Designing an antibody Fv against a DUF433 protein

The starting design is an antibody Fv that sits on a DUF433 domain-containing protein from a Poribacteria bacterium, mainly through its light chain. All structures here are computer models, and all effects on binding are predicted from them rather than measured.

Target: MKKSMNKVNKMPKRTYKRVNLGKYIVADPYICHGKPTFKGTRKMVHCLIEAFESGFSIDELVDEAELPRAAIVEAIELAAKAVKKYYSVPYPKPKPIEEVIKEEAASSGGVTAGDKG

Starting design: VH: DVQLQESGPSLVKPSQTLSLTCSVTGDLIEYDEWSWIRKFPGNRLEYMGYVDYDGITYYNPSLKSRISITRDTSKNQYYLDLNSVTTEDTATYYCANLNEFYWGQGTLVTVSA VL: DIVLTQSPATLSVTPGNSVSLSCRASQSVDNDLHWYQQKSHESPRLLIKYALVRASGIPSRFRGRGRGTRFRLSINSVETEDFGMYFCQQSYEQPITFGGGTKLEIK

This is the structural model for those sequences.
Amino acid sequence: MKKSMNKVNKMPKRTYKRVNLGKYIVADPYICHGKPTFKGTRKMVHCLIEAFESGFSIDELVDEAELPRAAIVEAIELAAKAVKKYYSVPYPKPKPIEEVIKEEAASSGGVTAGDKG
Amino acid sequence: DVQLQESGPSLVKPSQTLSLTCSVTGDLIEYDEWSWIRKFPGNRLEYMGYVDYDGITYYNPSLKSRISITRDTSKNQYYLDLNSVTTEDTATYYCANLNEFYWGQGTLVTVSA
Amino acid sequence: DIVLTQSPATLSVTPGNSVSLSCRASQSVDNDLHWYQQKSHESPRLLIKYALVRASGIPSRFRGRGRGTRFRLSINSVETEDFGMYFCQQSYEQPITFGGGTKLEIK
Repeated sequence: MKKSMNKVNKMPKRTYKRVNLGKYIVADPYICHGKPTFKGTRKMVHCLIEAFESGFSIDELVDEAELPRAAIVEAIELAAKAVKKYYSVPYPKPKPIEEVIKEEAASSGGVTAGDKG
Repeated sequence: DVQLQESGPSLVKPSQTLSLTCSVTGDLIEYDEWSWIRKFPGNRLEYMGYVDYDGITYYNPSLKSRISITRDTSKNQYYLDLNSVTTEDTATYYCANLNEFYWGQGTLVTVSA
Repeated sequence: DIVLTQSPATLSVTPGNSVSLSCRASQSVDNDLHWYQQKSHESPRLLIKYALVRASGIPSRFRGRGRGTRFRLSINSVETEDFGMYFCQQSYEQPITFGGGTKLEIK
């Protein structure tokens, strides 16, 4: 019976966009402040991921959170993609294989301090 | 690391307005919901209300329009005013962010003649 | 308003033993149920969020379970630092409400 009037009235006239993140996962600006949730629920993906640190297995989470196993797998895949996308740092190009081979030949042929750097 | 700190008078007379300040560091108040909660003698906790990222407020109906929550984003502070207090308003008052679970240390406010 | 009923009101335990605290909601709150510890003259300390998830820095002896209307907080091998008040809180709908608390005390 009681709905928070403030929740319903927070979002007039803004152009907020729902983002589909997978078969089971959505970021909806009107649900959980736009944090990714499982579709049809208010269960936040990041909380589900944190539950593994609390000692829950996937099978336990299927039961405890009432989520399909595939949804939990999708959450893990999304988290892995996010880690890769947002926390990778700039890197130097790998040396060409020919250059690596030359350096190994020079290093094993000499015992003096080679190029260190 | 986000910190919340309540400040204001520790003694208020009946019929006056109880006014408290929450000072927030480590986060910007314009980007989340910020709440007031109080704990009565006897350990009963009561949610009082919030001010959100748009400056829109929610007040617990139990407070019967006696409550006002405001903010000043330039000072990164938000405020509680509770009007027409009685001795039944004696409590420890907390500011908090209940989305991220940050709590202030709490401040005891005694209402007595 | 959603009423949260905690039981027992007081729980006496010898350190080293395990305990379980109950919180029951008057209507479903799904997983939107949180557990706090509060010691005298301190602010509430979050233990478990969203029924299941330990907050950062909380020892693994604290475990939360439940959904809907019935929730439990387990403390395995209670330590002397665990004595104090424990509260549940729902965030499913406004107004946010708290349970009446369980006092955990030394036997």

Binder residues carry H: for the heavy chain or L: for the light chain, and unprefixed residues are the target's. Numbering runs sequentially along each chain.

CDR-L2 lies against a largely helical surface, with L:Y50 on M44 and C47, L:L52 on F56 and E64, L:V53 on E50 and A51, and L:R54 on S54. Basic light-chain framework residues pair with target glutamates, while CDR-L1 meets R42 and K43. The heavy chain reaches R14, H33 and K35.

Problem 1. H:Y50P and H:Y58N replace two CDR-H2 tyrosines that have no lasting contact with the target. Which way does predicted affinity move?

Solution. It stays about where it was. Neither new residue engages the target, and H:E33 loses its hydrogen bond to H33. Both rings seem dispensable, but the starting design is retained.

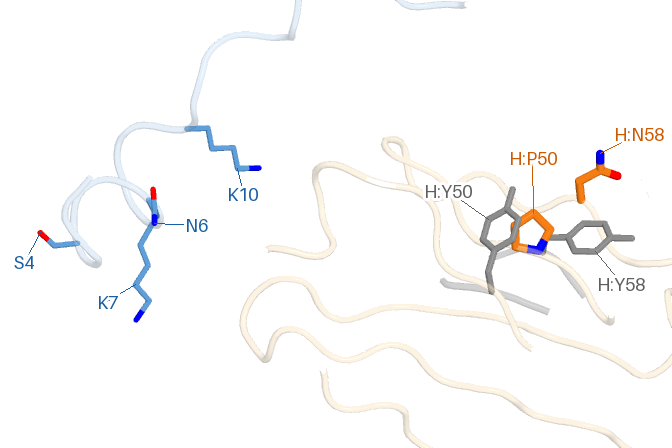
H:Y50P and H:Y58N with target S4, N6, K7 and K10, showing old side chains in gray, new ones in orange and target residues in blue. Each close-up shows one of several predicted models, with close polar atoms joined by dashes; the text counts only contacts that most of the models share.

Problem 2. H:I56H changes a CDR-H2 residue with no regular partner, and L:N31Y replaces a CDR-L1 asparagine hydrogen-bonded to K43. In which direction, if any, does modelled binding change?

Solution. Sharply downward, and both are discarded. The variant cannot be placed reliably, so its contacts are unknown. One possibility is that tyrosine is too bulky for the space beside K43.

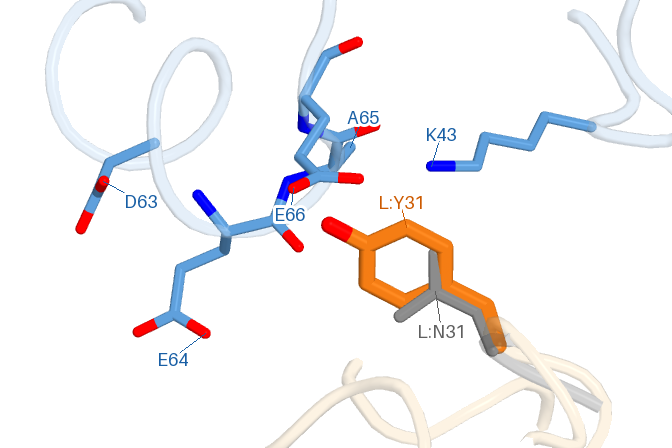
L:N31Y overlaid on the earlier pose, with target K43, D63, E64, A65 and E66.

Problem 3. H:D54Q removes a CDR-H2 charge paired with R14. L:R54S shortens an arginine that rests on S54 and hydrogen-bonds to the backbone of E53 and S54. What are they expected to do to binding?

Solution. They greatly weaken predicted binding and are dropped. No trustworthy pose emerges, though serine probably cannot reach the backbone as arginine does.

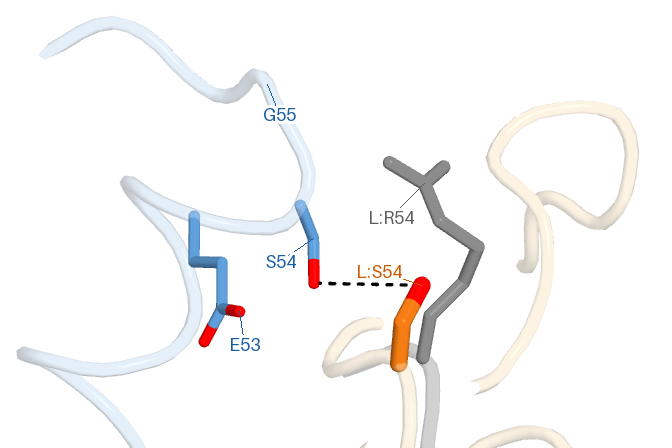
L:R54S with target E53, S54 and G55.

Problem 4. H:D54Y replaces the same partner of R14, and L:V53Y enlarges the valine lying against E50 and A51. Would you expect a stronger or weaker binder?

Solution. Much weaker, by prediction, so the starting design stands. The model settles on no clear arrangement. A tyrosine ring may not fit where valine sits close to the helix.

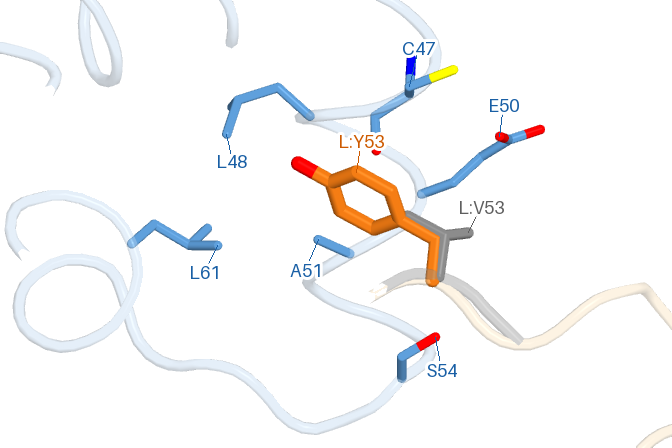
L:V53Y overlaid on the earlier pose, with target residues including C47, E50, A51 and S54.

Problem 5. H:D52S and H:D54S remove two CDR-H2 acids, the first without a stable partner and the second bridged to R14. Do they compromise predicted recognition?

Solution. No, it is about the same, and they are not adopted. Neither serine holds the target. The R14 bridge thus appears expendable, which points to the light-chain substitutions as the likelier trouble in trials 3 and 4.

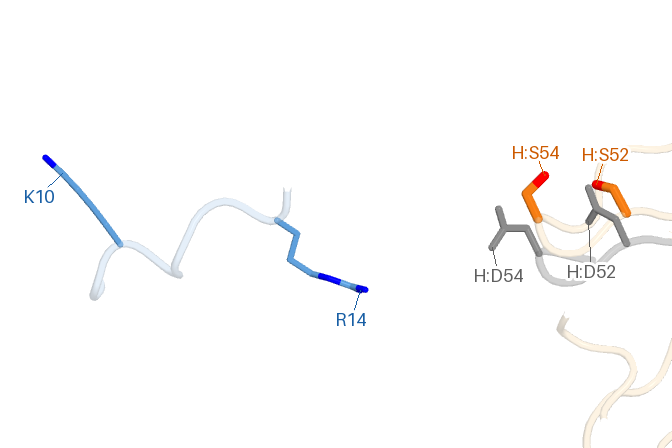
H:D52S and H:D54S with target K10 and R14.

Problem 6. H:N99R lengthens a CDR-H3 residue that grazes H33, and L:D30S removes a CDR-L1 acid paired with K43. Where does computed affinity go?

Solution. Upward, making this the best design so far. H:R99 lies against H33 and hydrogen-bonds to it, while H:E33 loses its own bond there and L:S30 only brushes K43. In the framework, the L:G66 backbone gains a hydrogen bond to E64, and L:R67 a salt bridge to D63. A fuller grip on H33 plausibly helps, but neither substitution is tested alone.

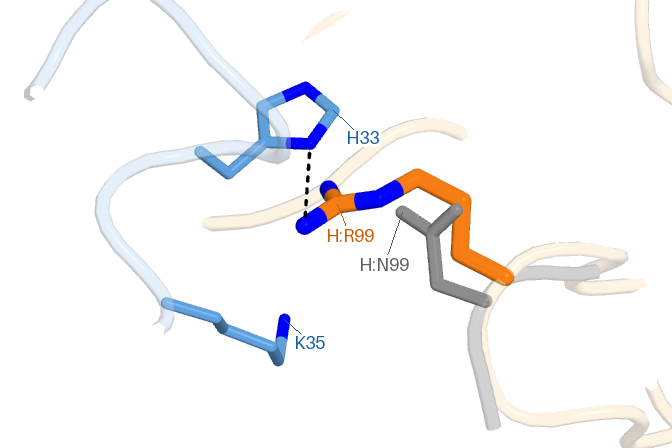
H:N99R with target H33 and K35.

Problem 7. H:I56H, at a position still free of the target, now accompanies H:R99H, which replaces the arginine holding H33. What is the direction of any change in predicted binding?

Solution. There is none to speak of, and the trial 6 design stays. H:H56 finds no partner and the L:G66 bond disappears, but H:H99 keeps both the packing and the hydrogen bond with H33. That site may need a sizeable polar side chain more than a charge. Tolerance of H:I56H also casts suspicion on L:N31Y in trial 2.

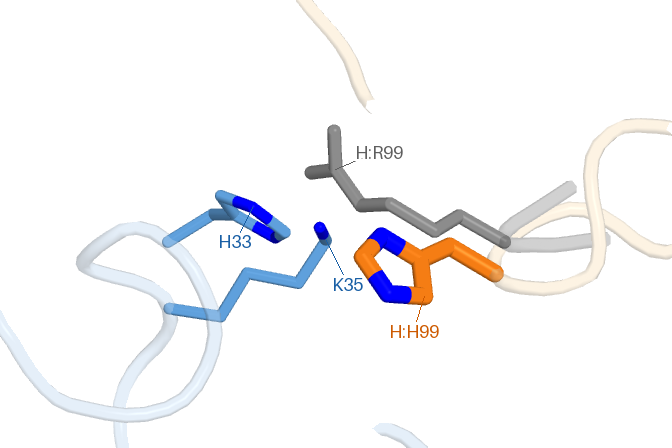
H:R99H with target H33 and K35.

Problem 8. L:D32E adds a methylene to a CDR-L1 aspartate that, in the best design so far, only skims R42. What does it do to modelled binding?

Solution. It strengthens binding in the model and is carried forward. L:E32 forms a salt bridge with R42, although L:N31 loses its hydrogen bond to K43. Aspartate makes this bridge in the starting design too, so glutamate's extra reach probably offers a more comfortable geometry.

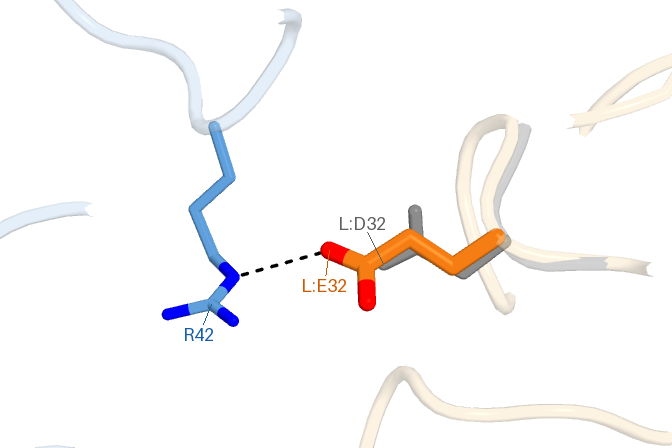
L:D32E with target R42.

Problem 9. L:E32D shortens that partner of R42 again, and L:V53A trims the valine on E50 and A51. Is the predicted binder stronger or weaker?

Solution. Far weaker, and neither is kept. L:D32 still bridges to R42, L:N31 regains its bond to K43, and H:E100 pairs with K35. L:A53 touches E50 but no longer A51. That lost packing likely adds to the cost of undoing trial 8.

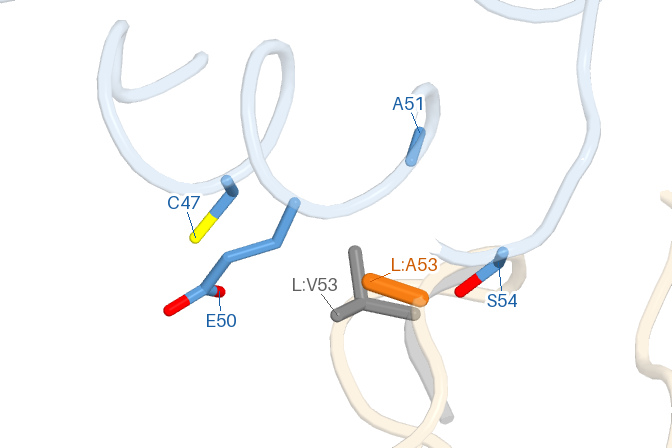
L:V53A with target C47, E50, A51 and S54.

Problem 10. L:K49A removes a framework lysine paired with E50, and L:Y92L replaces a CDR-L3 tyrosine with no consistent contact. Does recognition suffer in the model?

Solution. Yes, severely, and the pair is set aside. Neither new residue engages the target, and a bridge gained between H:E100 and K35 does not compensate. Leaving E50 without its lysine is the likeliest cause, though the leucine may contribute.

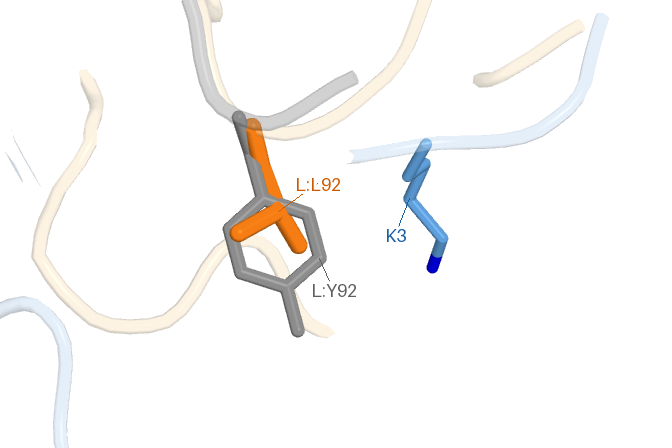
L:Y92L with target K3.

Problem 11. H:I29T in CDR-H1 and L:Y92W in CDR-L3 change two residues with no firm hold on the target. Which way does predicted affinity move?

Solution. It rises, and this becomes the best design so far. The pose shifts, with L:W92 lying against R42 and making a backbone hydrogen bond to it. H:T29 stays free, H:E30 gains a salt bridge to R14, and H:Y53 leaves H33. A broad indole suits arginine's flat, charged end, but either substitution could be behind the shift and the gain.

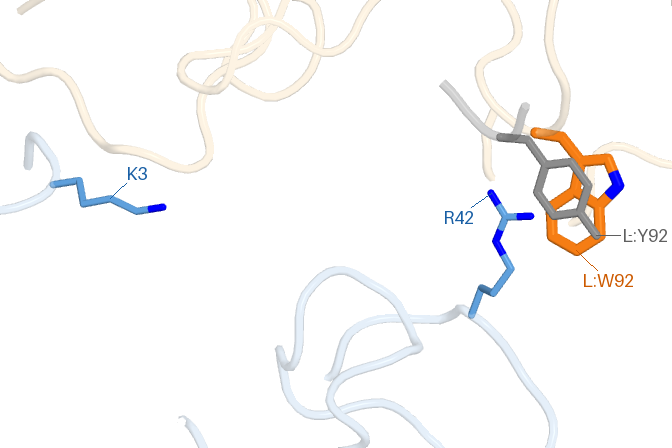
L:Y92W with target K3 and R42.

Problem 12. L:E32D and L:W92Y restore the original residues at the acid bridging to R42 and the ring resting on it. In which direction, if any, does computed binding change?

Solution. Downward, so the trial 11 design remains. Both restored residues make the same kinds of contact with R42, and L:N31 recovers its bond to K43. The contacts do not explain the decline, though it agrees with the preference for glutamate in trial 8.

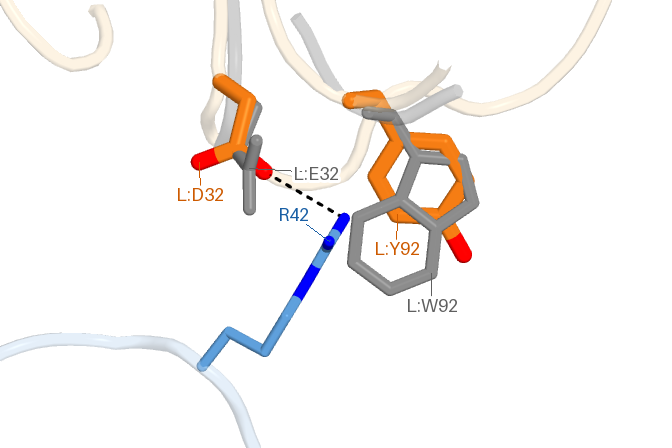
L:E32D and L:W92Y with target R42.

Problem 13. L:S91G removes a CDR-L3 side chain at the fringe of R42. What is its expected effect on binding?

Solution. Nothing notable; predicted binding holds steady, and serine stays. The pose shifts, but glycine's contact with R42 is just as faint, suggesting that the hydroxyl contributes little.

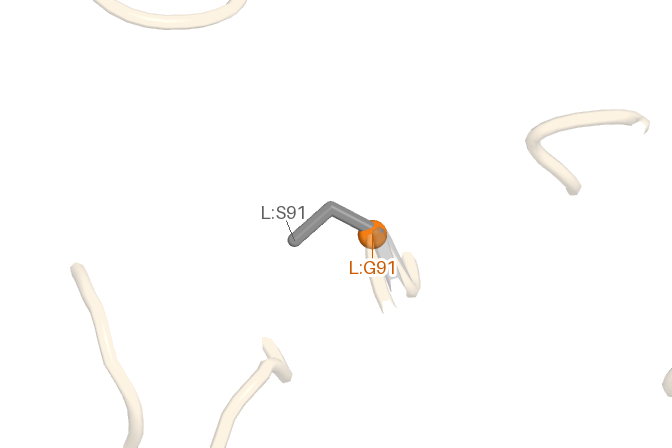
L:S91G with the old binder overlaid on the new pose and no target residue near enough to draw.

Problem 14. L:S30G and L:N31D alter two CDR-L1 residues that each touch K43 lightly. Would you predict a stronger or weaker binder?

Solution. Weaker, and both are left behind. L:D31 gains a salt bridge to K43, but L:G30 loses touch with the target, and the links from L:G66 to E64 and the L:R67 salt bridge to D63 disappear. Glycine may loosen the loop, or the new bridge may draw the framework away from those acids.

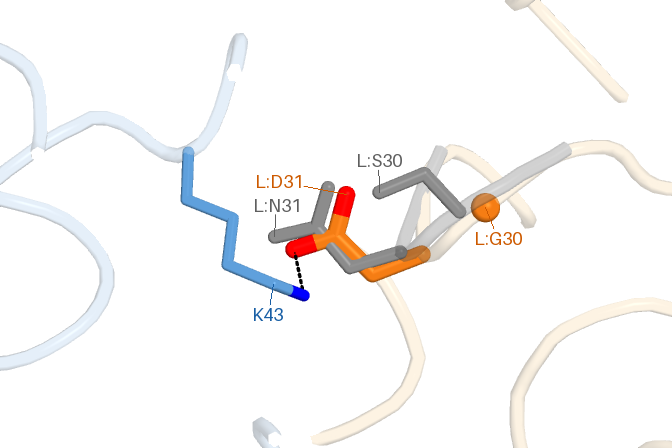
L:S30G and L:N31D with target K43.

Problem 15. L:R54K replaces the CDR-L2 arginine that lies on S54 and hydrogen-bonds to it through both side chain and backbone. Is predicted recognition compromised?

Solution. No, it is essentially unaffected, and arginine stays. Lysine keeps only the bond from its own backbone. Set beside trial 3, this suggests that length or positive charge matters more here than arginine's particular contacts.

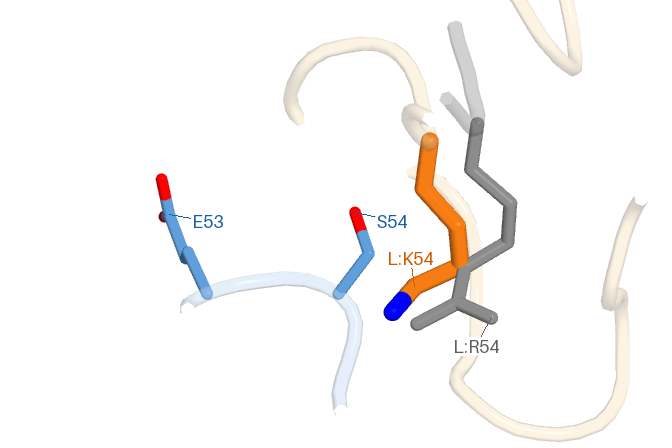
L:R54K with target E53 and S54.

The best design overall comes from trial 11. It carries H:I29T, H:N99R, L:D30S, L:D32E and L:Y92W, has a confidently modelled interface, and is predicted to bind far better than the start.

Final design: VH: DVQLQESGPSLVKPSQTLSLTCSVTGDLTEYDEWSWIRKFPGNRLEYMGYVDYDGITYYNPSLKSRISITRDTSKNQYYLDLNSVTTEDTATYYCANLREFYWGQGTLVTVSA VL: DIVLTQSPATLSVTPGNSVSLSCRASQSVSNELHWYQQKSHESPRLLIKYALVRASGIPSRFRGRGRGTRFRLSINSVETEDFGMYFCQQSWEQPITFGGGTKLEIK

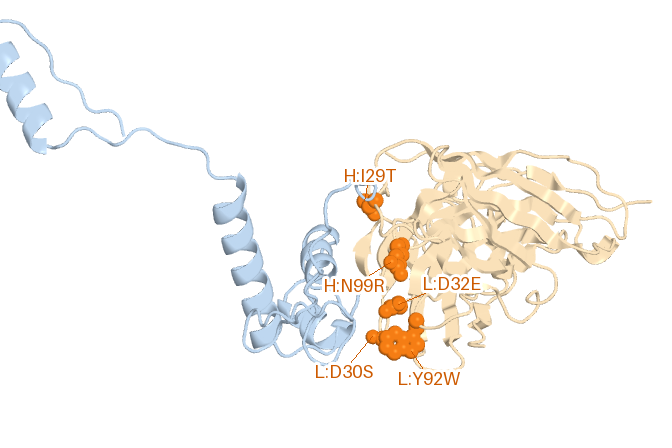
The final complex, with the target pale blue, the binder pale orange and side chains that differ from the start as orange spheres.

The predictions favor a binder that covers the target's helical surface with L:Y50, L:L52 and a medium-sized hydrophobic residue like L:V53. Around these they favor long basic side chains: L:K49 for E50, L:R67 for D63 and E66, and arginine or lysine at L:54. On the target's loops, they favor glutamate at L:32 and an aromatic ring like L:W92 for R42, and arginine or histidine at H:99 for H33. CDR-H2 appears comparatively forgiving.

The changes to avoid, all inferred from paired substitutions, are a much larger or smaller residue at L:53, loss of the charge at L:49, a short neutral residue at L:54 and a bulky ring at L:31. A salt bridge to K43 does not appear worth losing the framework's contacts with D63 and E64.